# Mutating an antibody Fv against a Pseudomonadota toxin

Target toxin, possibly a single domain: MPHYLLSESARQDILSIRDYTLETWGTAQAGKYLSMLKQRLEWLAGNPALGKNRDEVSEGYLSFPEGRHVIFYRLDEDGIEVIAIVHQSEDIDTHFSE

Starting Fv, numbered sequentially along each chain: VH: EVQLVESGGSVVQPGRALRLSCAASGISISDYDMYWVRQAPGKGLEWLGVIRYNKSKKYYADSVKGRFTISRDNSKNTLYLQMNSLRIEDTAVYYCAKITGLFPSSPADQDVWGQGTTVTVSS VL: QSVLTQPRSVSGSPGQSVTISCTGTSSDIIGFNYVSWYQQHPGKAPKFMIYDNSMRASGVPDRFSGSKSGNTASLIISGLQAEDEADYYCSSLVNFRTIVFGGGTQLTVL

All structures, and all judgments of whether binding rose, fell or held steady, were computed rather than measured.

## Heavy-chain Asp31Glu; light-chain Tyr34Glu and Asn95Leu

The starting Fv was the first template. Heavy-chain Asp31 made a backbone hydrogen bond to target Arg11 but lay near the like-charged Glu8. Light-chain Tyr34 rested against target Lys38, and Asn95 grazed target Leu22 and Thr27.

The candidate was far inferior by the score. Glu34 formed a salt bridge with target Lys38, and Leu95 settled against target Leu22 and Thr27. However, Glu31 held no steady contact, and heavy-chain Phe103 and light-chain Phe96 lost hydrophobic contacts, which may have outweighed the gains.

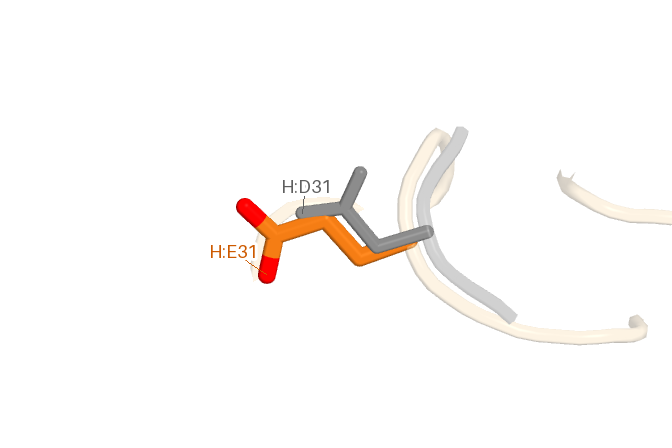
Heavy-chain Asp31Glu, with the old side chain gray and the new orange; target residues, blue in other close-ups, are too distant to draw. The close-ups each come from a single predicted structure, whose polar contacts are dashed; some don't hold up in repeat predictions, and the text doesn't count them.

## Heavy-chain Tyr53Asp, Phe103Tyr and Ser105Thr

Tyr53 lay against target Leu15 and hydrogen-bonded to the Ser16 backbone. Phe103 nestled among target Ile14, Leu34, Leu37, Lys38 and Leu41, while Ser105 touched target Tyr4 and bonded to the Leu6 backbone.

The predicted effect was strongly negative, and the complex could not be modelled reliably. Placing a charge and a hydroxyl against hydrophobic surfaces was a plausible cause.

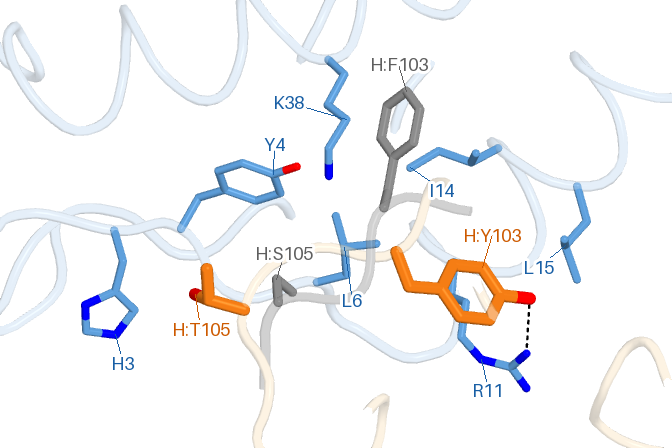
Heavy-chain Phe103Tyr and Ser105Thr with target Tyr4, Leu6, Ile14 and Lys38.

## Heavy-chain Pro104Gly; light-chain Asp52Met and Phe96Met

Pro104 only brushed target Tyr4. Asp52 paired with target Lys38, near Glu42, and Phe96 covered target Arg18, Leu22, Ala30, Gly31 and Leu34.

This candidate proved far inferior by the score, with no dependable placement. Methionine could not preserve the salt bridge, and glycine may have loosened CDR-H3.

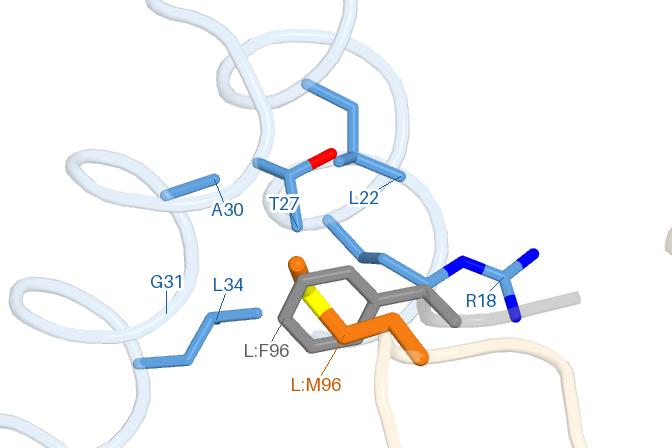
Light-chain Phe96Met with target Arg18, Leu22 and Leu34.

## Heavy-chain Tyr32His and Asp33Trp; light-chain Asn95His

Tyr32 leaned on target Arg11, Asp33 formed a salt bridge with target Arg18, and Asn95 skimmed target Leu22 and Thr27.

A large negative effect was predicted, and the binding mode became uncertain. Replacing the charge partner of target Arg18 with a bulky neutral ring was a likely contributor.

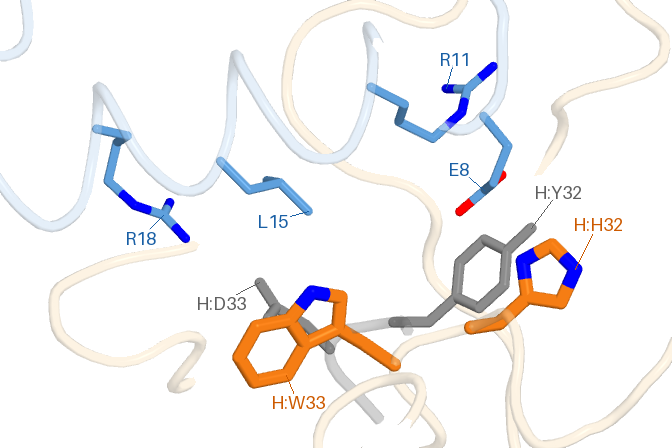
Heavy-chain Tyr32His and Asp33Trp with target Arg11, Leu15 and Arg18.

## Heavy-chain Asp31Val; light-chain Phe32Ser and Asn95Phe

Asp31 sat by target Glu8 and Arg11, Phe32 contacted target Leu34, and Asn95 lay at the edge of target Leu22 and Thr27.

By the score, the candidate was inferior. Val31 merely grazed target Glu8 and Gln12, Ser32 touched Thr27 instead of Leu34, and Phe95 met Leu22. Losing the Arg11 hydrogen bond and the aromatic contact perhaps cost more than removing the repulsion gained.

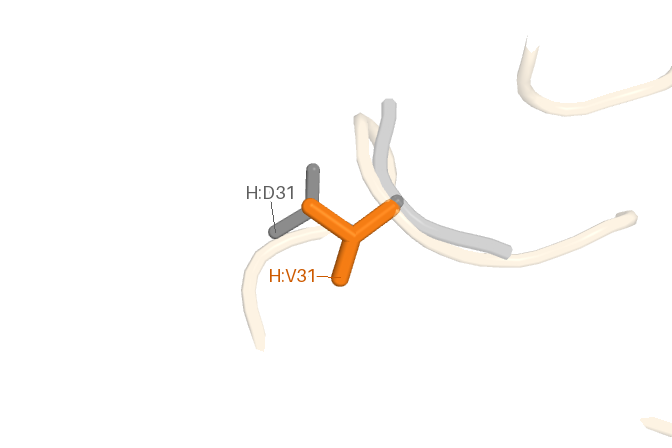
Heavy-chain Asp31Val, with no target residue near enough to draw.

## Heavy-chain Ser105Val and Ser106Asp; light-chain Phe32Ser

Ser105 bonded to the backbone of target Leu6, Ser106 brushed the neighbouring Leu5, and Phe32 rested on target Leu34.

The predicted effect was again strongly negative, leaving no trustworthy complex. Branched valine may have fitted poorly against the target's strand, though the other mutations could also have been responsible.

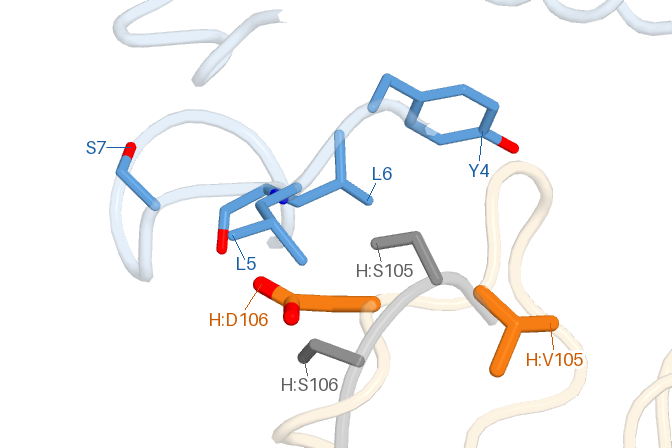
Heavy-chain Ser105Val and Ser106Asp, overlaid on the template's pose, with target Tyr4, Leu5 and Leu6.

## Heavy-chain Asp31Ser and Lys57Arg; light-chain Ile30Arg

Asp31 still faced the negative charge of target Glu8. Neither Lys57 nor Ile30 touched the target steadily.

This candidate was superior by the score and became the template. Ser31 hydrogen-bonded to target Glu8 and Gln12, while neither arginine made a steady contact. A small neutral donor probably suited this spot better than an acid, although the mutations were not tested separately.

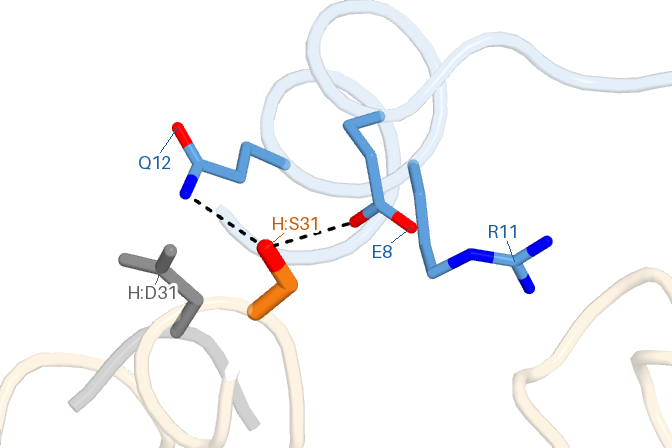
Heavy-chain Asp31Ser with target Glu8, Arg11 and Gln12.

## Heavy-chain Pro104Ile

Pro104, in CDR-H3, had only a marginal contact with target Tyr4.

The predicted effect was positive, and Ile104 joined the template. It only grazed target Tyr4 and Arg11, while heavy-chain Tyr53 gained contact with target Gln12. The gain belonged to this single mutation, but the contacts hardly explained it; releasing proline's backbone constraint may have helped the loop settle.

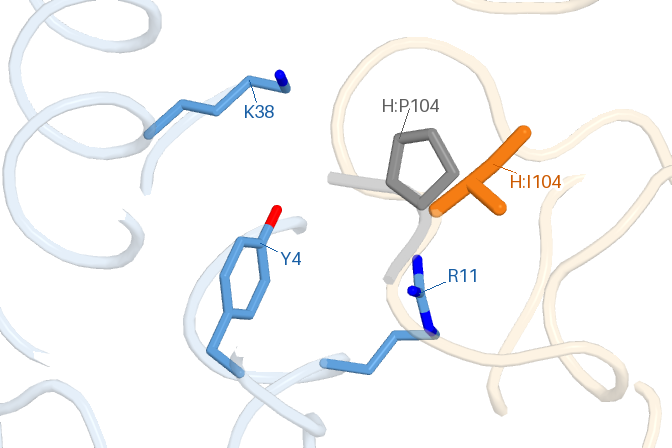
Heavy-chain Pro104Ile with target Tyr4, Arg11 and Lys38.

## Heavy-chain Tyr32Asp and Ser105Met; light-chain Asn95His

Tyr32 lay against target Arg11. Ser105 fitted alongside target Tyr4 and Leu5 and bonded to the Leu6 backbone, while Asn95 lightly touched target Leu22 and Thr27.

The result was far inferior by the score and could not be positioned with confidence. Aspartate offered Arg11 an opposite charge but gave up the ring's broad surface, and methionine may have crowded the strand.

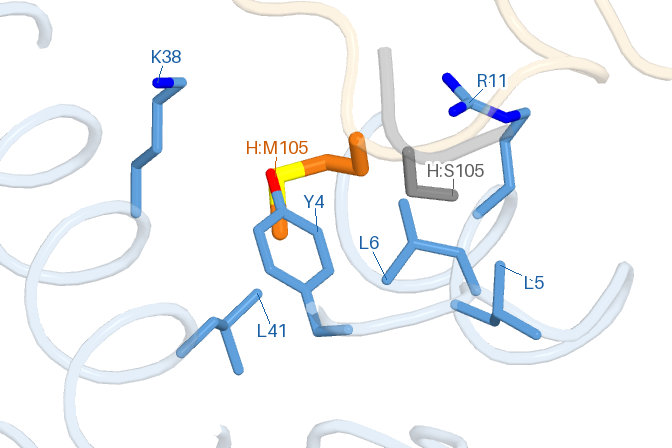
Heavy-chain Ser105Met, overlaid on the template's pose, with target Tyr4, Leu5, Leu6 and Arg11.

## Heavy-chain Ser28Phe, Ser31Asn and Asp33Pro

Ser28 skimmed target Glu8, Ser31 bonded to target Glu8 and Gln12, and Asp33 paired with target Arg18.

The predicted effect was sharply negative, with no reliable structure of the complex. Proline removed the acid facing Arg18 and might also have distorted CDR-H1.

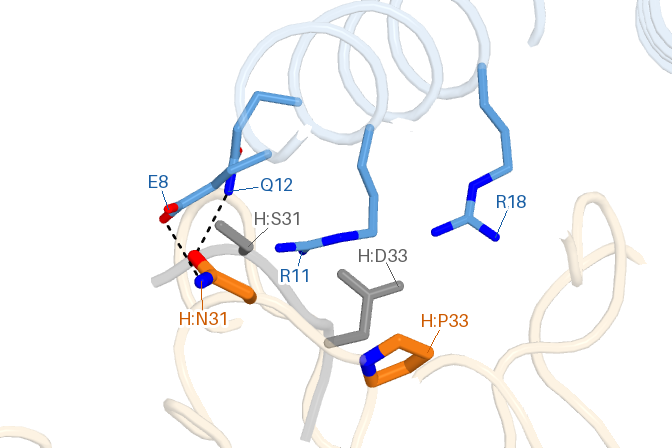
Heavy-chain Ser31Asn and Asp33Pro with target Glu8, Gln12 and Arg18.

## Heavy-chain Ser28Ile and Phe103Ile; light-chain Phe96Met

Ser28 lay just within reach of target Glu8. Phe103 occupied the patch around target Ile14, Leu34, Leu37 and Leu41, and Phe96 spanned target Arg18, Leu22, Gly31 and Leu34.

The score placed this candidate below the template. Ile28 made no steady contact, and Met96 traded target Leu34 for Thr27 and Ala30. Ile103 kept target Leu34 and made a backbone hydrogen bond to Lys38, but no longer reached Ile14, Leu37 or Leu41, suggesting that it underfilled the patch.

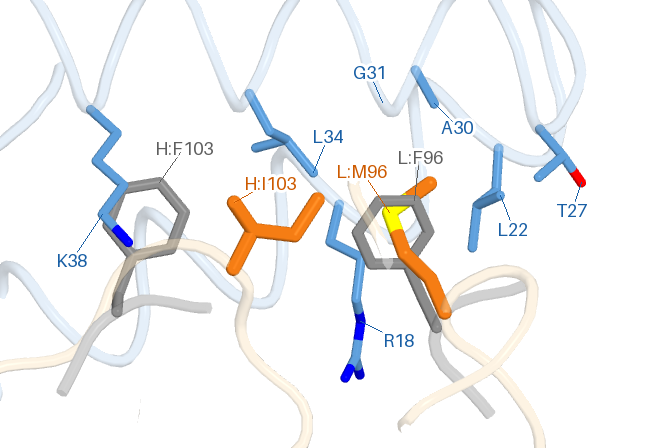
Light-chain Phe96Met and heavy-chain Phe103Ile with target Leu22, Leu34 and Lys38.

## Heavy-chain Arg52Lys; light-chain Asp52Glu and Phe96Asn

Arg52 formed a salt bridge with target Asp19 but pressed against the like-charged Arg18. Asp52 paired with target Lys38, and Phe96 covered the surface from target Arg18 to Leu34.

A strongly negative effect was predicted. Both salt bridges survived, as did the repulsion with target Arg18. Asn96 hydrogen-bonded to target Arg18 and Asp19 but lost Gly31 and Leu34, so polar bonds were apparently a poor substitute for hydrophobic cover.

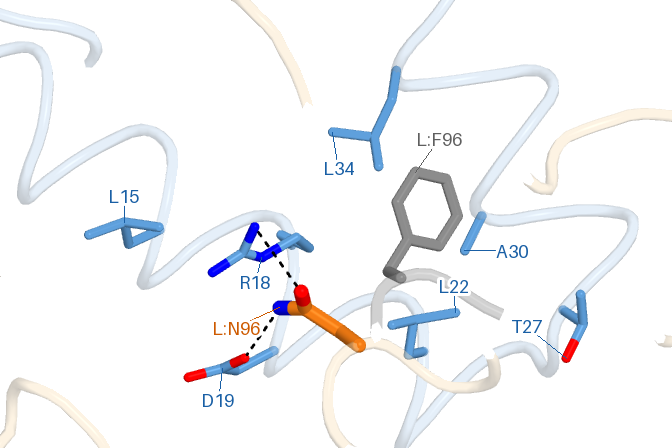
Light-chain Phe96Asn with target Arg18, Asp19, Leu22 and Leu34.

## Heavy-chain Arg52Phe; light-chain Gly31Leu and Phe96Leu

Arg52 lay between attraction to target Asp19 and repulsion from Arg18. Gly31 had no steady contact, and Phe96 touched target Arg18, Leu22, Gly31 and Leu34.

The candidate was superior by the score, and all its mutations entered the template. Phe52 lay against target Arg18 and Leu22, while heavy-chain Asn54 now hydrogen-bonded to target Asp19. Leu96 retained the old contacts and added target Ala30; light-chain Leu31 made no steady contact. Relieving the repulsion while keeping hydrophobic cover plausibly helped, even though heavy-chain Ser31 lost its bonds to target Glu8 and Gln12.

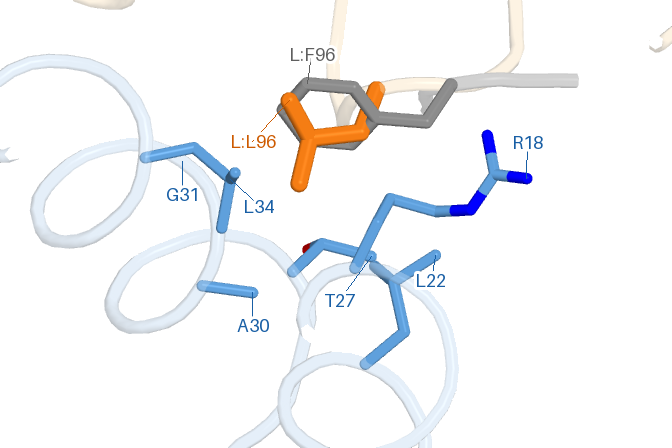
Light-chain Phe96Leu with target Arg18, Leu22, Ala30 and Leu34.

## Heavy-chain Ser56Lys

Ser56, in CDR-H2, had no lasting contact with the target.

The predicted effect was essentially neutral, so the template was kept. Lys56 also found no partner, which probably explained the indifference.

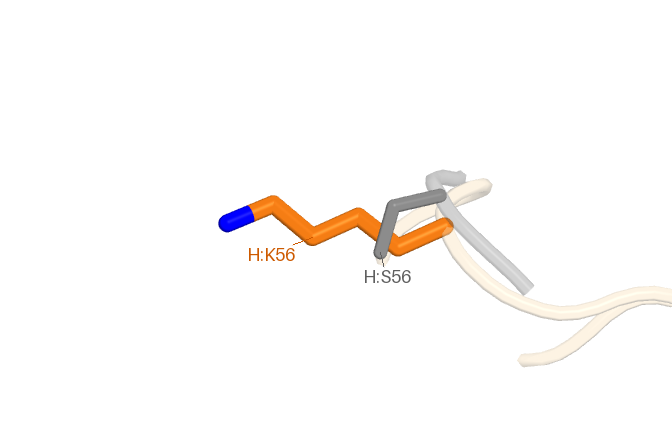
Heavy-chain Ser56Lys, with no target residue close enough to draw.

## Heavy-chain Ser31Trp, Asp33Trp and Ile104Ser

Ser31 made a backbone hydrogen bond to target Arg11, Asp33 paired with target Arg18, and Ile104 brushed target Tyr4.

This candidate was far inferior by the score, and its placement was unresolved. The tryptophans may have crowded the target's helix, and the salt bridge was again forfeited.

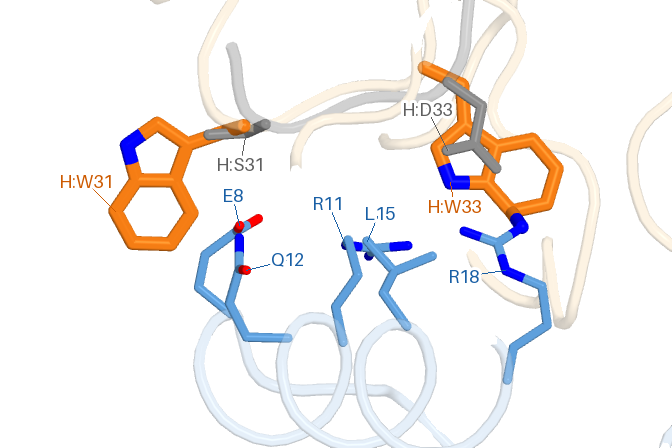
Heavy-chain Ser31Trp and Asp33Trp with target Glu8, Arg11, Leu15 and Arg18.

## The resulting design and the target's preferences

The best design carried heavy-chain Asp31Ser, Arg52Phe, Lys57Arg and Pro104Ile with light-chain Ile30Arg, Gly31Leu and Phe96Leu. It was far superior to the start by the score, and its interface was confidently predicted.

Final sequence: VH: EVQLVESGGSVVQPGRALRLSCAASGISISSYDMYWVRQAPGKGLEWLGVIFYNKSRKYYADSVKGRFTISRDNSKNTLYLQMNSLRIEDTAVYYCAKITGLFISSPADQDVWGQGTTVTVSS VL: QSVLTQPRSVSGSPGQSVTISCTGTSSDIRLFNYVSWYQQHPGKAPKFMIYDNSMRASGVPDRFSGSKSGNTASLIISGLQAEDEADYYCSSLVNLRTIVFGGGTQLTVL

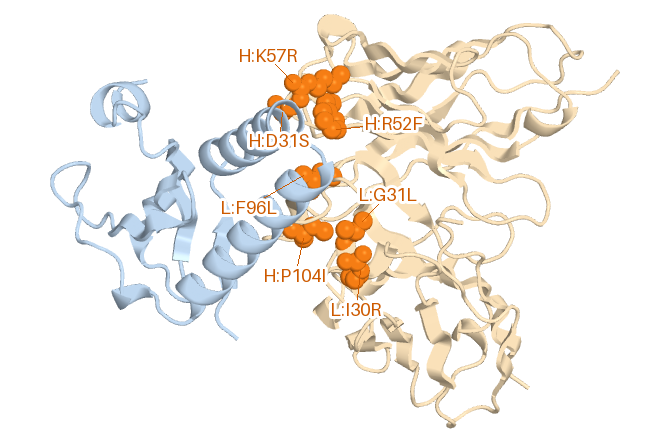
The final complex, with the target pale blue, the binder pale orange and the mutated side chains as orange spheres.

The predictions favored hydrophobic cover of the target's helices: heavy-chain Phe103 among target Ile14, Leu34, Leu37 and Leu41, heavy-chain Phe52 and light-chain Leu96 against target Arg18 and Leu22, and heavy-chain Tyr32 and Tyr53 on target Arg11 and Leu15. Around this core, they favored opposite charges, with heavy-chain Asp33 facing target Arg18 and light-chain Asp52 facing target Lys38. In the final model, heavy-chain Arg57 also paired with target Glu23. Small serines suited heavy-chain positions 31 and 105, and isoleucine was preferred to proline at 104.

The predictions argued against like charges beside target Glu8 or Arg18, a polar residue at light-chain 96, and replacing heavy-chain Asp33, Phe103 or Ser105. Because those positions changed only in combination with others, these cautions remained inferences.